Editing a minibinder against the endonuclease RuvC

The target is the crossover junction endodeoxyribonuclease RuvC from an Acidobacteriota bacterium: MLILGIDPGSAATGYGLVESRSGLLRALTHGAITPPSRLLFLDRLPYIAAAIEALLQSVAPDGAAIEDIFHSRNSRVALRLGCVRGAALLPILRAGVPVFEYPPRLVKKAVTGSGAAEKEQVRRMVRLLLGLGDVPLALDASDALAVAVCHAHALPDRRVRENALRA

The starting design is a 73-residue minibinder: ETESEILEEKIKILENFIKEVRSNPSEAREELKSYKEEWKELMKKAGGKLDPNIFKYMILYGEQLIEEIEEEQ

Folding the sequences together gives this model.
């Protein structure tokens, strides 16, 4: 099972590809899409979309995972994030890849067992569960991998049903 | 005990297990037994503050890692 995690951001959009096999998780690729700093916001959107489209030409995920939109006190920030989110999701959806959304508290809970986990604790668990060791890991890529791990942990019910159909 | 302290202990359990099993594959099954007991004790100590699904994932993770290491030998 291949899961593409996405952490949208106009300055940097994180991505991570996680393989889930019988409960063992492995990171296959991860990184951040960083549009040139001189691009205006609207020009960053097609840059991000094109980068994700290019990624999908080299990988074939079974599903994509993204954090649900959380409430922000600044509605302009929320709207811009929504635009970046849409730009990241569109090539995924057009490729026929199903998209799953997870609340931030649930992502923390799925990775660490607690929805109140600190960012550093989430990051350390991501490194351990995915066998990343000392590999450089951008913060946005870590967040993208965390939501992919969350989705992998949600799959036990679906995997059980799929295995039952094969048997 | 605070949720942060419980989380830190959990991270250490997983971290130590991976290190010991990869460093000493011939004793991996014994390390798996210790790992499972440490998780059971942590879940009791947490008193319901940890999601029970994390216990299932960590036990399954431990079992699968040992199987892969044994297949490589």
């Amino acid at each position: 099972m291949l899961i593409l995690g996405i952490d949208p951001g106009s300055a940097a959009t994180g991505y991570g590809l996680v393989e889930s096999r019988s409960g063992l998780l492995r990171a296959l690729t991860h990184g951040a899409i960083t549009p040139p700093s001189r691009l205006l916001f609207l020009d960053r959107l097609p840059y991000i979309a094109a980068a994700i489209e290019a990624l999908l030409q080299s990988v074939a995920p079974d599903g994509a995972a993204i954090e649900d939109i959380f409430h922000s006190r600044n509605s302009r920030v929320a709207l811009r994030l929504g635009c970046v989110r849409g730009a990241a999701l569109l090539p995924i959806l057009r490729a026929g890849v199903p998209v799953f959304e997870y609340p931030p508290r649930l992502v923390k809970k799925a990775v660490t067992g607690s929805g109140a986990a600190e960012k550093e604790q989430v990051r350390r668990m991501v490194r351990l569960l995915l066998g990343l060791g000392d590999v450089p890991l951008a913060l946005d890529a870590s967040d993208a991998l965390a939501v992919a791990v969350c989705h992998a942990h949600a799959l036990p019910d679906r995997r059980v049903r799929e295995n039952a159909l094969r048997a | 005990e605070t949720e942060s302290e419980i989380l830190e202990e959990k991270i250490k359990i997983l971290e130590n297990f991976i290190k010991e099993v990869r460093s000493n594959p011939s004793e991996a099954r014994e390390e798996l037994k210790s790992y499972k007991e440490e998780w059971k004790e942590l879940m009791k100590k947490a008193g319901g503050k940890l999601d029970p699904n994390i216990f299932k994932y960590m036990i399954l993770y431990g079992e699968q890692l040992i199987e892969e290491i044994e297949e490589e030998q």

The site on RuvC runs from Lys109, through a loop carrying Gly113, Ser114 and Ala117, into a helix presenting Gln121, Arg124, Met125, Leu128 and Leu129. Target residues Ser22 to Leu24 and His153 complete it. The binder lays its first helix mainly against the Gln121 helix, while its third helix reaches from target Thr112 past Leu129 to Leu24.

All structures and outcomes here are computed rather than measured, with each edit's effect inferred from how a predicted interface is rated. Each mutant is made from, and compared with, the best design so far, called the template.

1. The edit is tyrosine 57 to leucine, in the binder's third helix, where the tyrosine rests against target His153 and hydrogen-bonds to its backbone. Computed binding goes down. The mutant has no reliably predicted position on the target, so its contacts cannot be read. Leucine lacks both the ring and the hydrogen-bonding group, and either loss could matter.

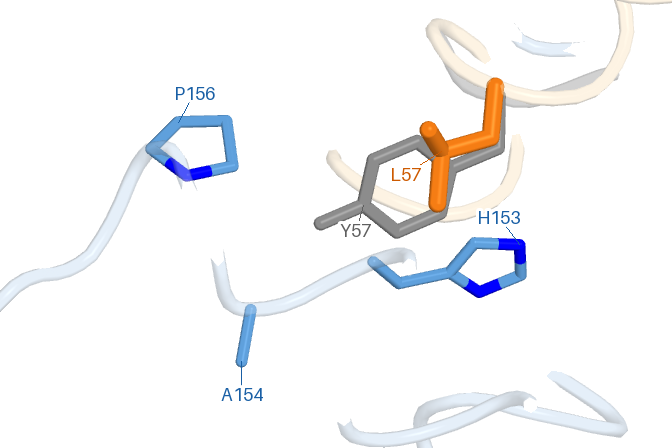
Tyrosine 57 to leucine, with the old side chain in gray, the new one in orange, and target His153, Ala154 and Pro156 in blue. The close-ups each come from a single predicted structure, whose polar contacts are dashed; the description keeps to bonds found in a majority of the models.

2. Changing tyrosine 57 to histidine alters the same contact with target His153. Computed binding stays about level, and the template is retained. This complex is also too uncertain to describe. Histidine is aromatic and can donate a hydrogen bond, which may make it a closer substitute than leucine in this design.

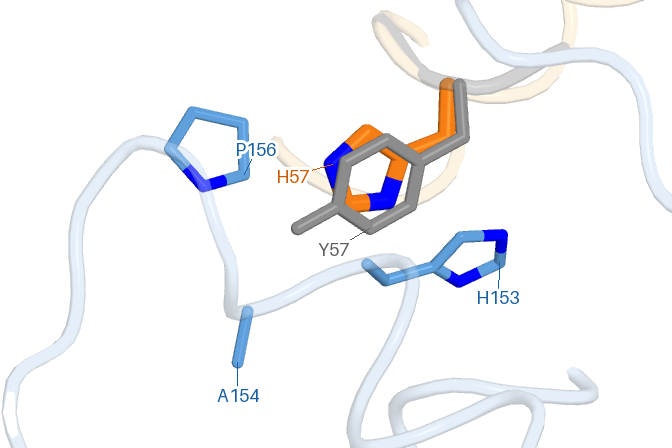
Tyrosine 57 to histidine, beside target His153, Ala154 and Pro156.

3. Further along the third helix, glutamine 64 to leucine replaces a side chain that lies against target Ser22. The result is a drop in computed binding, with no dependable placement of the binder. A polar amide may suit this loop serine better than a hydrocarbon does, but there are no contacts to confirm it.

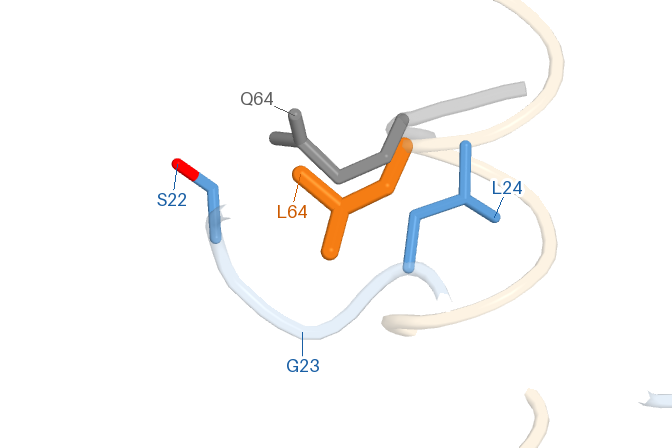
Glutamine 64 to leucine, near target Ser22, Gly23 and Leu24.

4. Leucine 65 to alanine shortens a third-helix residue that only grazes target Leu24. Computed binding falls, and the prediction leaves the binding arrangement unresolved. So slight a contact hardly explains the loss; the leucine may instead support the binder's own packing.

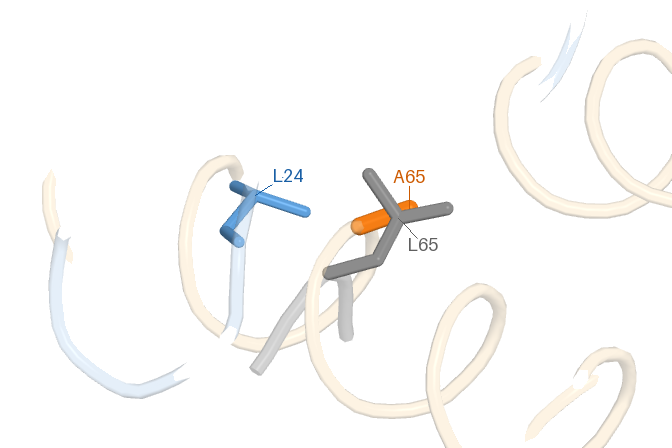
Leucine 65 to alanine, with the mutant laid onto the template's pose beside target Leu24.

5. In the first helix, isoleucine 11 to tryptophan enlarges a residue nestled among target Gln121, Arg124 and Met125. This lowers computed binding, so the starting design remains the template. No trustworthy complex emerges, though a plausible reading is that the indole is too bulky for the space between the two helices.

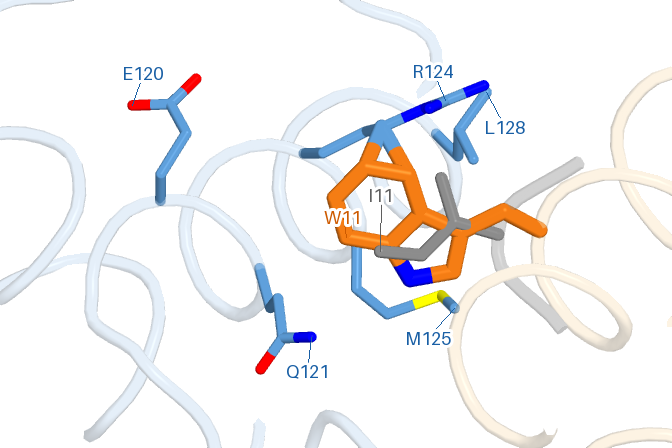
Isoleucine 11 to tryptophan, among target Gln121, Arg124, Met125 and Leu128.

6. Isoleucine 54 to phenylalanine changes a third-helix residue that sits on target Thr112 and Gly113. Computed binding goes up sharply, and this mutant becomes the template. Phe54 keeps both contacts and also reaches target Val111. Elsewhere, binder Lys10 stops packing against target Thr112, and binder Leu50 and Asp51 lose, respectively, a packing contact and a backbone hydrogen bond with target Gly113. The gain despite these losses suggests that a broad, flat ring fits well over this helix end, where glycine leaves the backbone accessible.

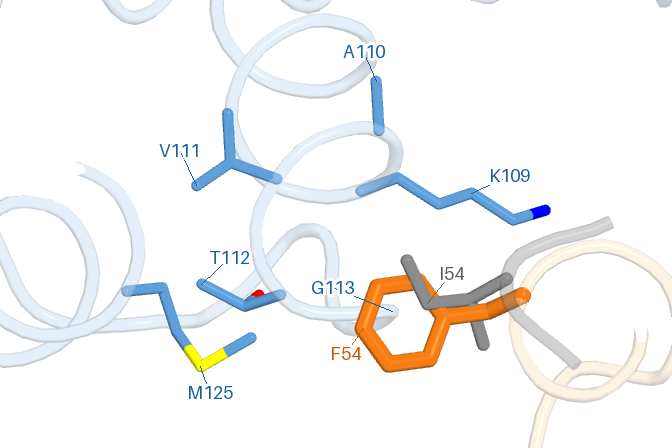
Isoleucine 54 to phenylalanine, against target Lys109 through Gly113 and Met125.

7. Glutamate 8 to aspartate shortens a first-helix side chain that forms a salt bridge with target Arg124. There is little change in computed binding, and the edit is not kept. Asp8 hydrogen-bonds to target Gln121 instead, as does binder Ser4. The new bonds may offset the lost bridge, or the bridge may contribute little to begin with.

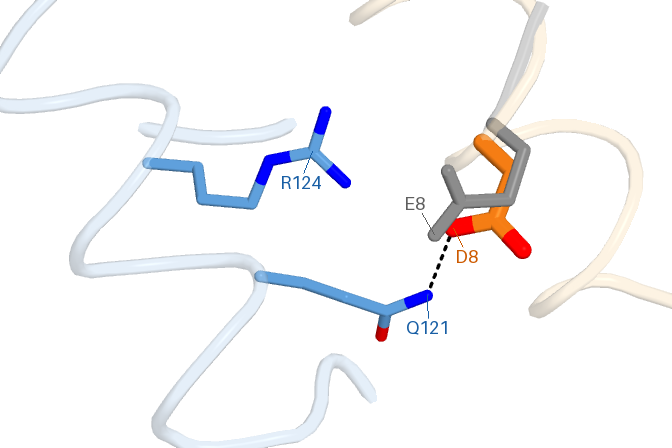
Glutamate 8 to aspartate, with target Gln121 and Arg124.

8. Leucine 60 to threonine affects a third-helix residue that, in this template, just brushes target Gly23. Computed binding rises, and the edit joins Phe54 in the template. Thr60 makes no consistent contact with the target, so the contacts do not explain the gain. A smaller, more polar residue may simply be easier to accommodate at the rim of the interface.

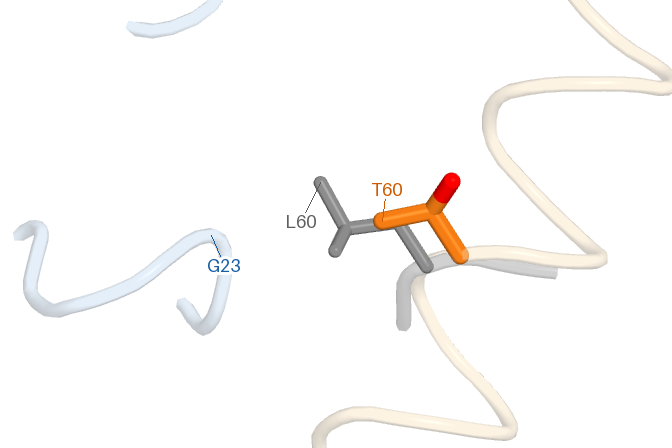
Leucine 60 to threonine, near target Gly23.

9. Tyrosine 57 to histidine is now made in a template whose tyrosine touches target Leu129 and His153 and hydrogen-bonds to the latter. Computed binding goes down steeply. His57 lies against target His153 and bonds to its backbone, but does not reach Leu129. Binder Phe54 gains target Met125, while binder Glu8 loses its hydrogen bond to target Gln121, and binder Leu14 and Gln64 lose target Leu129 and Leu24, respectively. The longer tyrosine probably bridges two parts of the site. Since the same edit is neutral in the starting design, that advantage seems to depend on how the rest of the binder is seated.

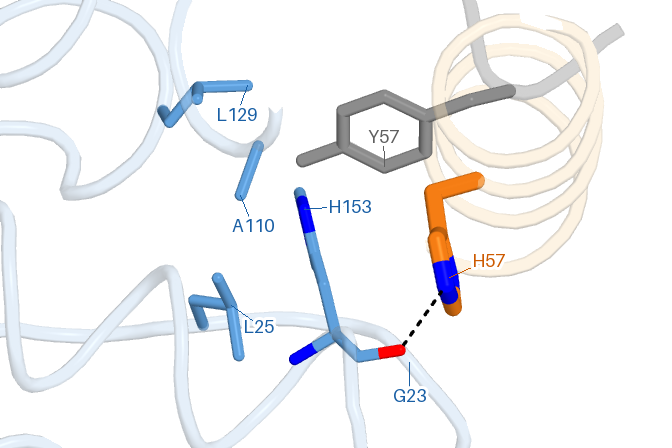
Tyrosine 57 to histidine, with target Gly23, Leu25, Ala110, Leu129 and His153.

10. Phenylalanine 54 to isoleucine puts the starting residue in place of the ring that covers target Val111, Thr112 and Gly113. A large fall in computed binding follows, and the binder can no longer be placed with confidence. This supports the inference that the ring anchors the interface, and binder Thr60 evidently cannot make up for its absence.

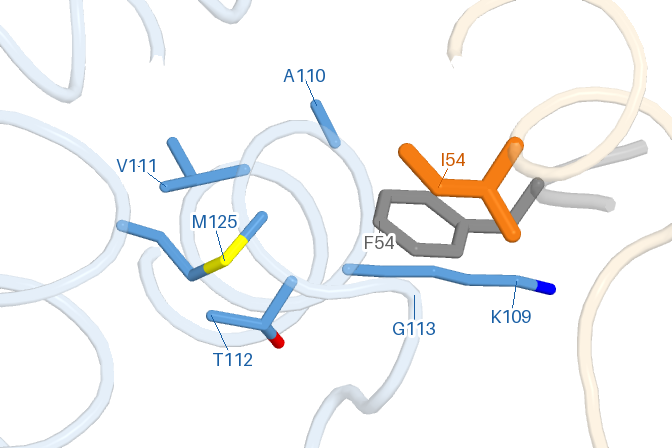
Phenylalanine 54 to isoleucine, beside target Lys109 through Gly113 and Met125.

11. Phenylalanine 54 to methionine offers the same patch, target Val111 to Gly113, a flexible hydrophobic chain. Computed binding drops a long way. Met54 still touches all three residues. Binder Glu15 gains a salt bridge with target Arg124, but binder Glu8 loses its hydrogen bond to target Gln121 and binder Glu68 comes off target Leu24. Reaching the same neighbours is apparently not enough, and the ring's flatness and rigidity are likely what count.

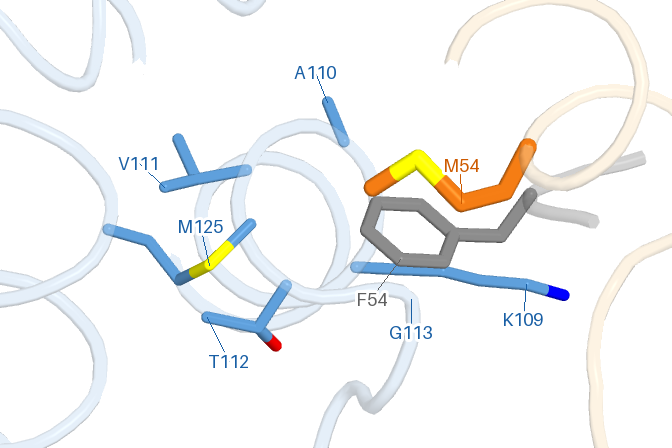
Phenylalanine 54 to methionine, with target Val111, Thr112, Gly113 and Met125.

12. Tyrosine 61 to phenylalanine removes the hydroxyl from a third-helix ring lying against target Leu24 and Leu129. Computed binding holds steady, and the template keeps its tyrosine. Phe61 makes both of the same contacts, and binder Phe54 picks up target Met125. Against two leucines, the ring presumably does the work and the hydroxyl adds little.

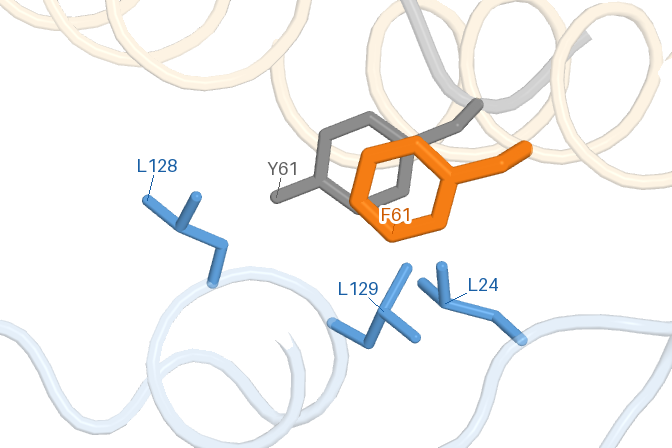
Tyrosine 61 to phenylalanine, beside target Leu24, Leu128 and Leu129.

13. Methionine 58 to asparagine changes another third-helix residue in contact with target Leu129. It sends computed binding far down. Asn58 makes only a glancing contact with that leucine. A short, polar amide is probably a poor partner for this hydrophobic surface, since it covers less of it and is costly to remove from water.

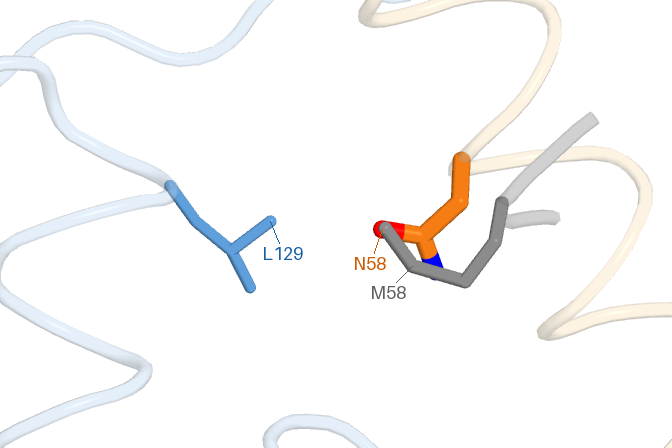
Methionine 58 to asparagine, next to target Leu129.

14. Phenylalanine 54 to glycine removes the side chain facing target Val111, Thr112 and Gly113. Computed binding is much lower, and Gly54 has no lasting contact with the target. The shifts at binder Glu8, Glu15 and Glu68 seen with methionine recur, and binder Leu14 also loses target Leu129. The uncovered patch is the likeliest cause, perhaps compounded by glycine's tendency to loosen a helix.

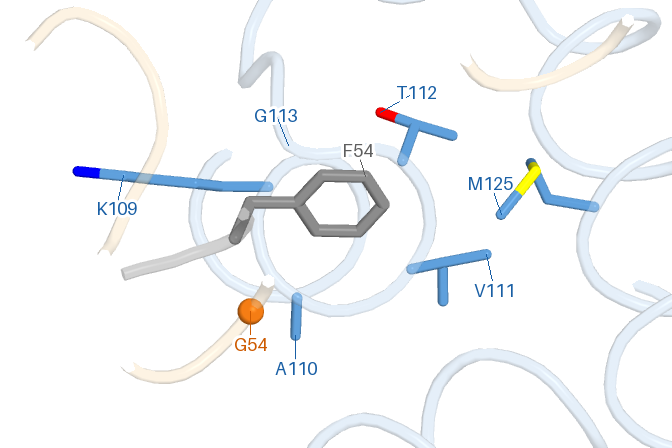
Phenylalanine 54 to glycine, opposite target Lys109 through Gly113 and Met125.

15. Leucine 7 to isoleucine reshapes a first-helix residue touching target Thr112, Ala117 and Gln121. Computed binding goes up, and the edit is carried forward with Phe54 and Thr60. Ile7 keeps target Ala117 and Gln121 and exchanges Thr112 for Ser114, while binder Ser4 gains a backbone hydrogen bond with target Gln121. The two side chains are the same size, so the benefit probably comes from the position of the branch, which may let this end of the helix settle more snugly against the loop.

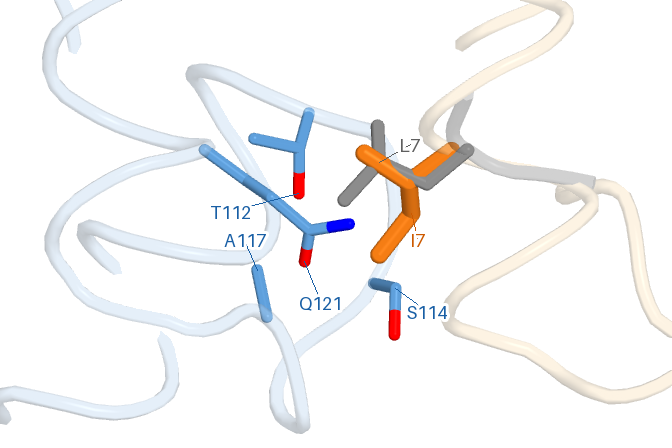
Leucine 7 to isoleucine, among target Thr112, Ser114, Ala117 and Gln121.

16. Glutamate 8 to aspartate is made in this template, where the glutamate both hydrogen-bonds to target Gln121 and pairs with target Arg124. Computed binding barely moves, and the glutamate stays. Asp8 retains the hydrogen bond and loses the salt bridge. With no new contact to compensate, the bridge looks dispensable.

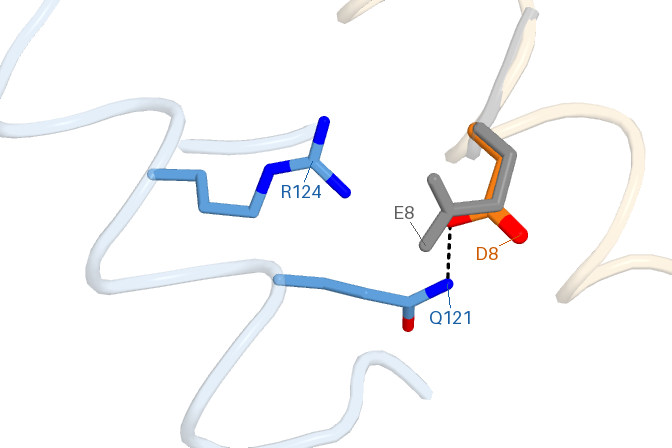
Glutamate 8 to aspartate, facing target Gln121 and Arg124.

17. Isoleucine 11 to tyrosine puts a ring at the position contacting target Gln121, Arg124 and Met125. Computed binding declines. Tyr11 keeps target Arg124 and Met125 but trades Gln121 for Leu128, and binder Leu14 loses its contact with target Met125. Together with the tryptophan mutant, this suggests that a large aromatic residue here disturbs packing that the compact isoleucine allows.

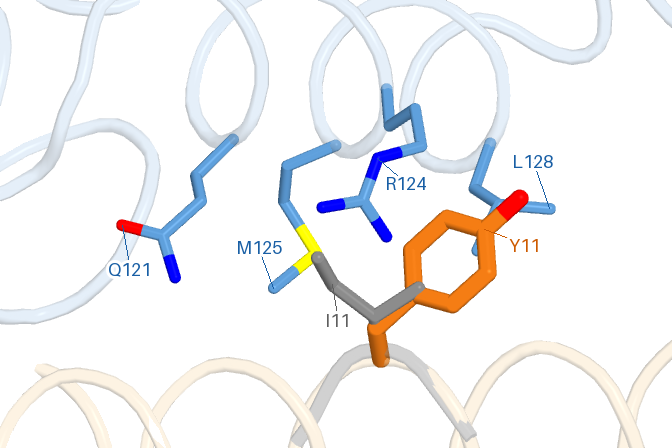
Isoleucine 11 to tyrosine, with target Gln121, Arg124, Met125 and Leu128.

18. Glutamate 15 to tyrosine replaces a first-helix residue that now leans on target Leu128. Computed binding is essentially unchanged, and the template stands. Tyr15 touches the same leucine and gains no other partner. The position seems peripheral, with little preference between a charged side chain and an aromatic one.

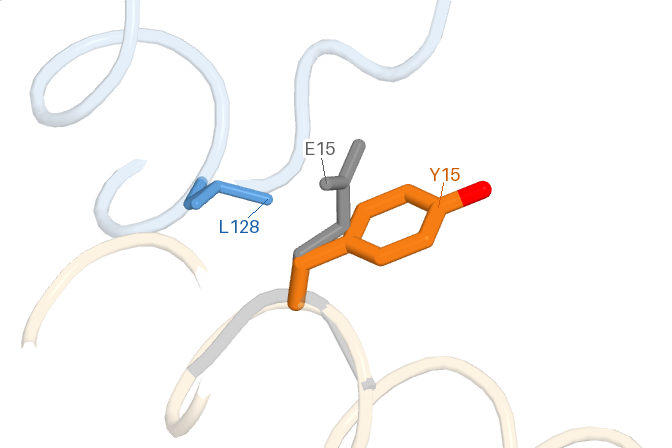
Glutamate 15 to tyrosine, beside target Leu128.

19. Glutamate 68 to lysine reverses the charge of a third-helix residue resting on target Leu24. Computed binding comes out about the same, so the edit is not adopted. Lys68 keeps the contact, which probably relies on the methylene groups that both side chains share rather than on their charged tips.

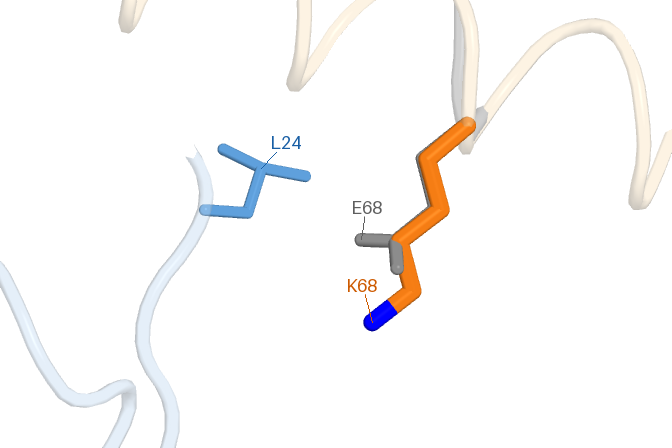
Glutamate 68 to lysine, beside target Leu24.

The best design overall carries leucine 7 to isoleucine, isoleucine 54 to phenylalanine and leucine 60 to threonine. Its computed binding is far above that of the start, and its interface is predicted with confidence.

Its sequence is: ETESEIIEEKIKILENFIKEVRSNPSEAREELKSYKEEWKELMKKAGGKLDPNFFKYMITYGEQLIEEIEEEQ

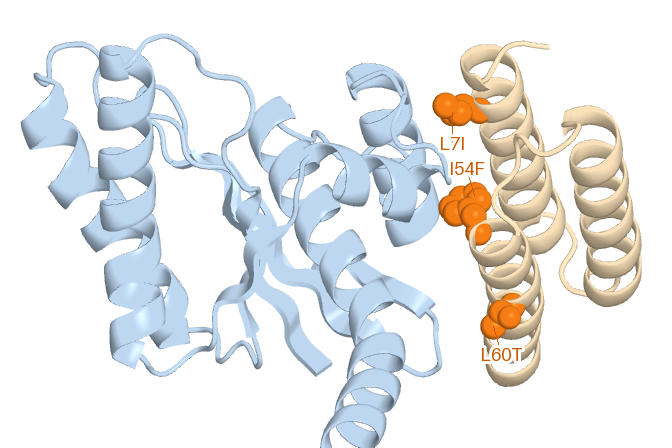
The whole final complex, with the target in pale blue, the binder in pale orange, and the side chains that differ from the start as orange spheres.

Against this face of RuvC, the predictions favor a largely hydrophobic interface spread over two binder helices. The clearest preference is for phenylalanine at binder position 54, over target Val111, Thr112 and Gly113; isoleucine, methionine and glycine all give far lower computed binding. With that ring in place, binder position 57 favors a tyrosine spanning target Leu129 and His153. Binder position 58 favors the long, nonpolar methionine over asparagine against target Leu129, and binder position 61 accepts either tyrosine or phenylalanine against target Leu24 and Leu129.

On the binder's first helix, the predictions favor compact, branched side chains: isoleucine at position 7, against target Ser114, Ala117 and Gln121, and isoleucine at position 11, against target Gln121, Arg124 and Met125. Binder Leu14 and Ile18 extend the modelled hydrophobic contact around target Leu128, though neither is tested by an edit. At the rim, threonine is preferred to leucine at binder position 60, and glutamine to leucine at 64. Binder positions 8, 15 and 68 tolerate the substitutions tried, and salt bridges to target Arg124 appear to add little predicted binding. The changes to avoid in the binder are losing the ring at 54, shortening the side chains at 57, 58 or 65, and placing a bulky aromatic residue at 11.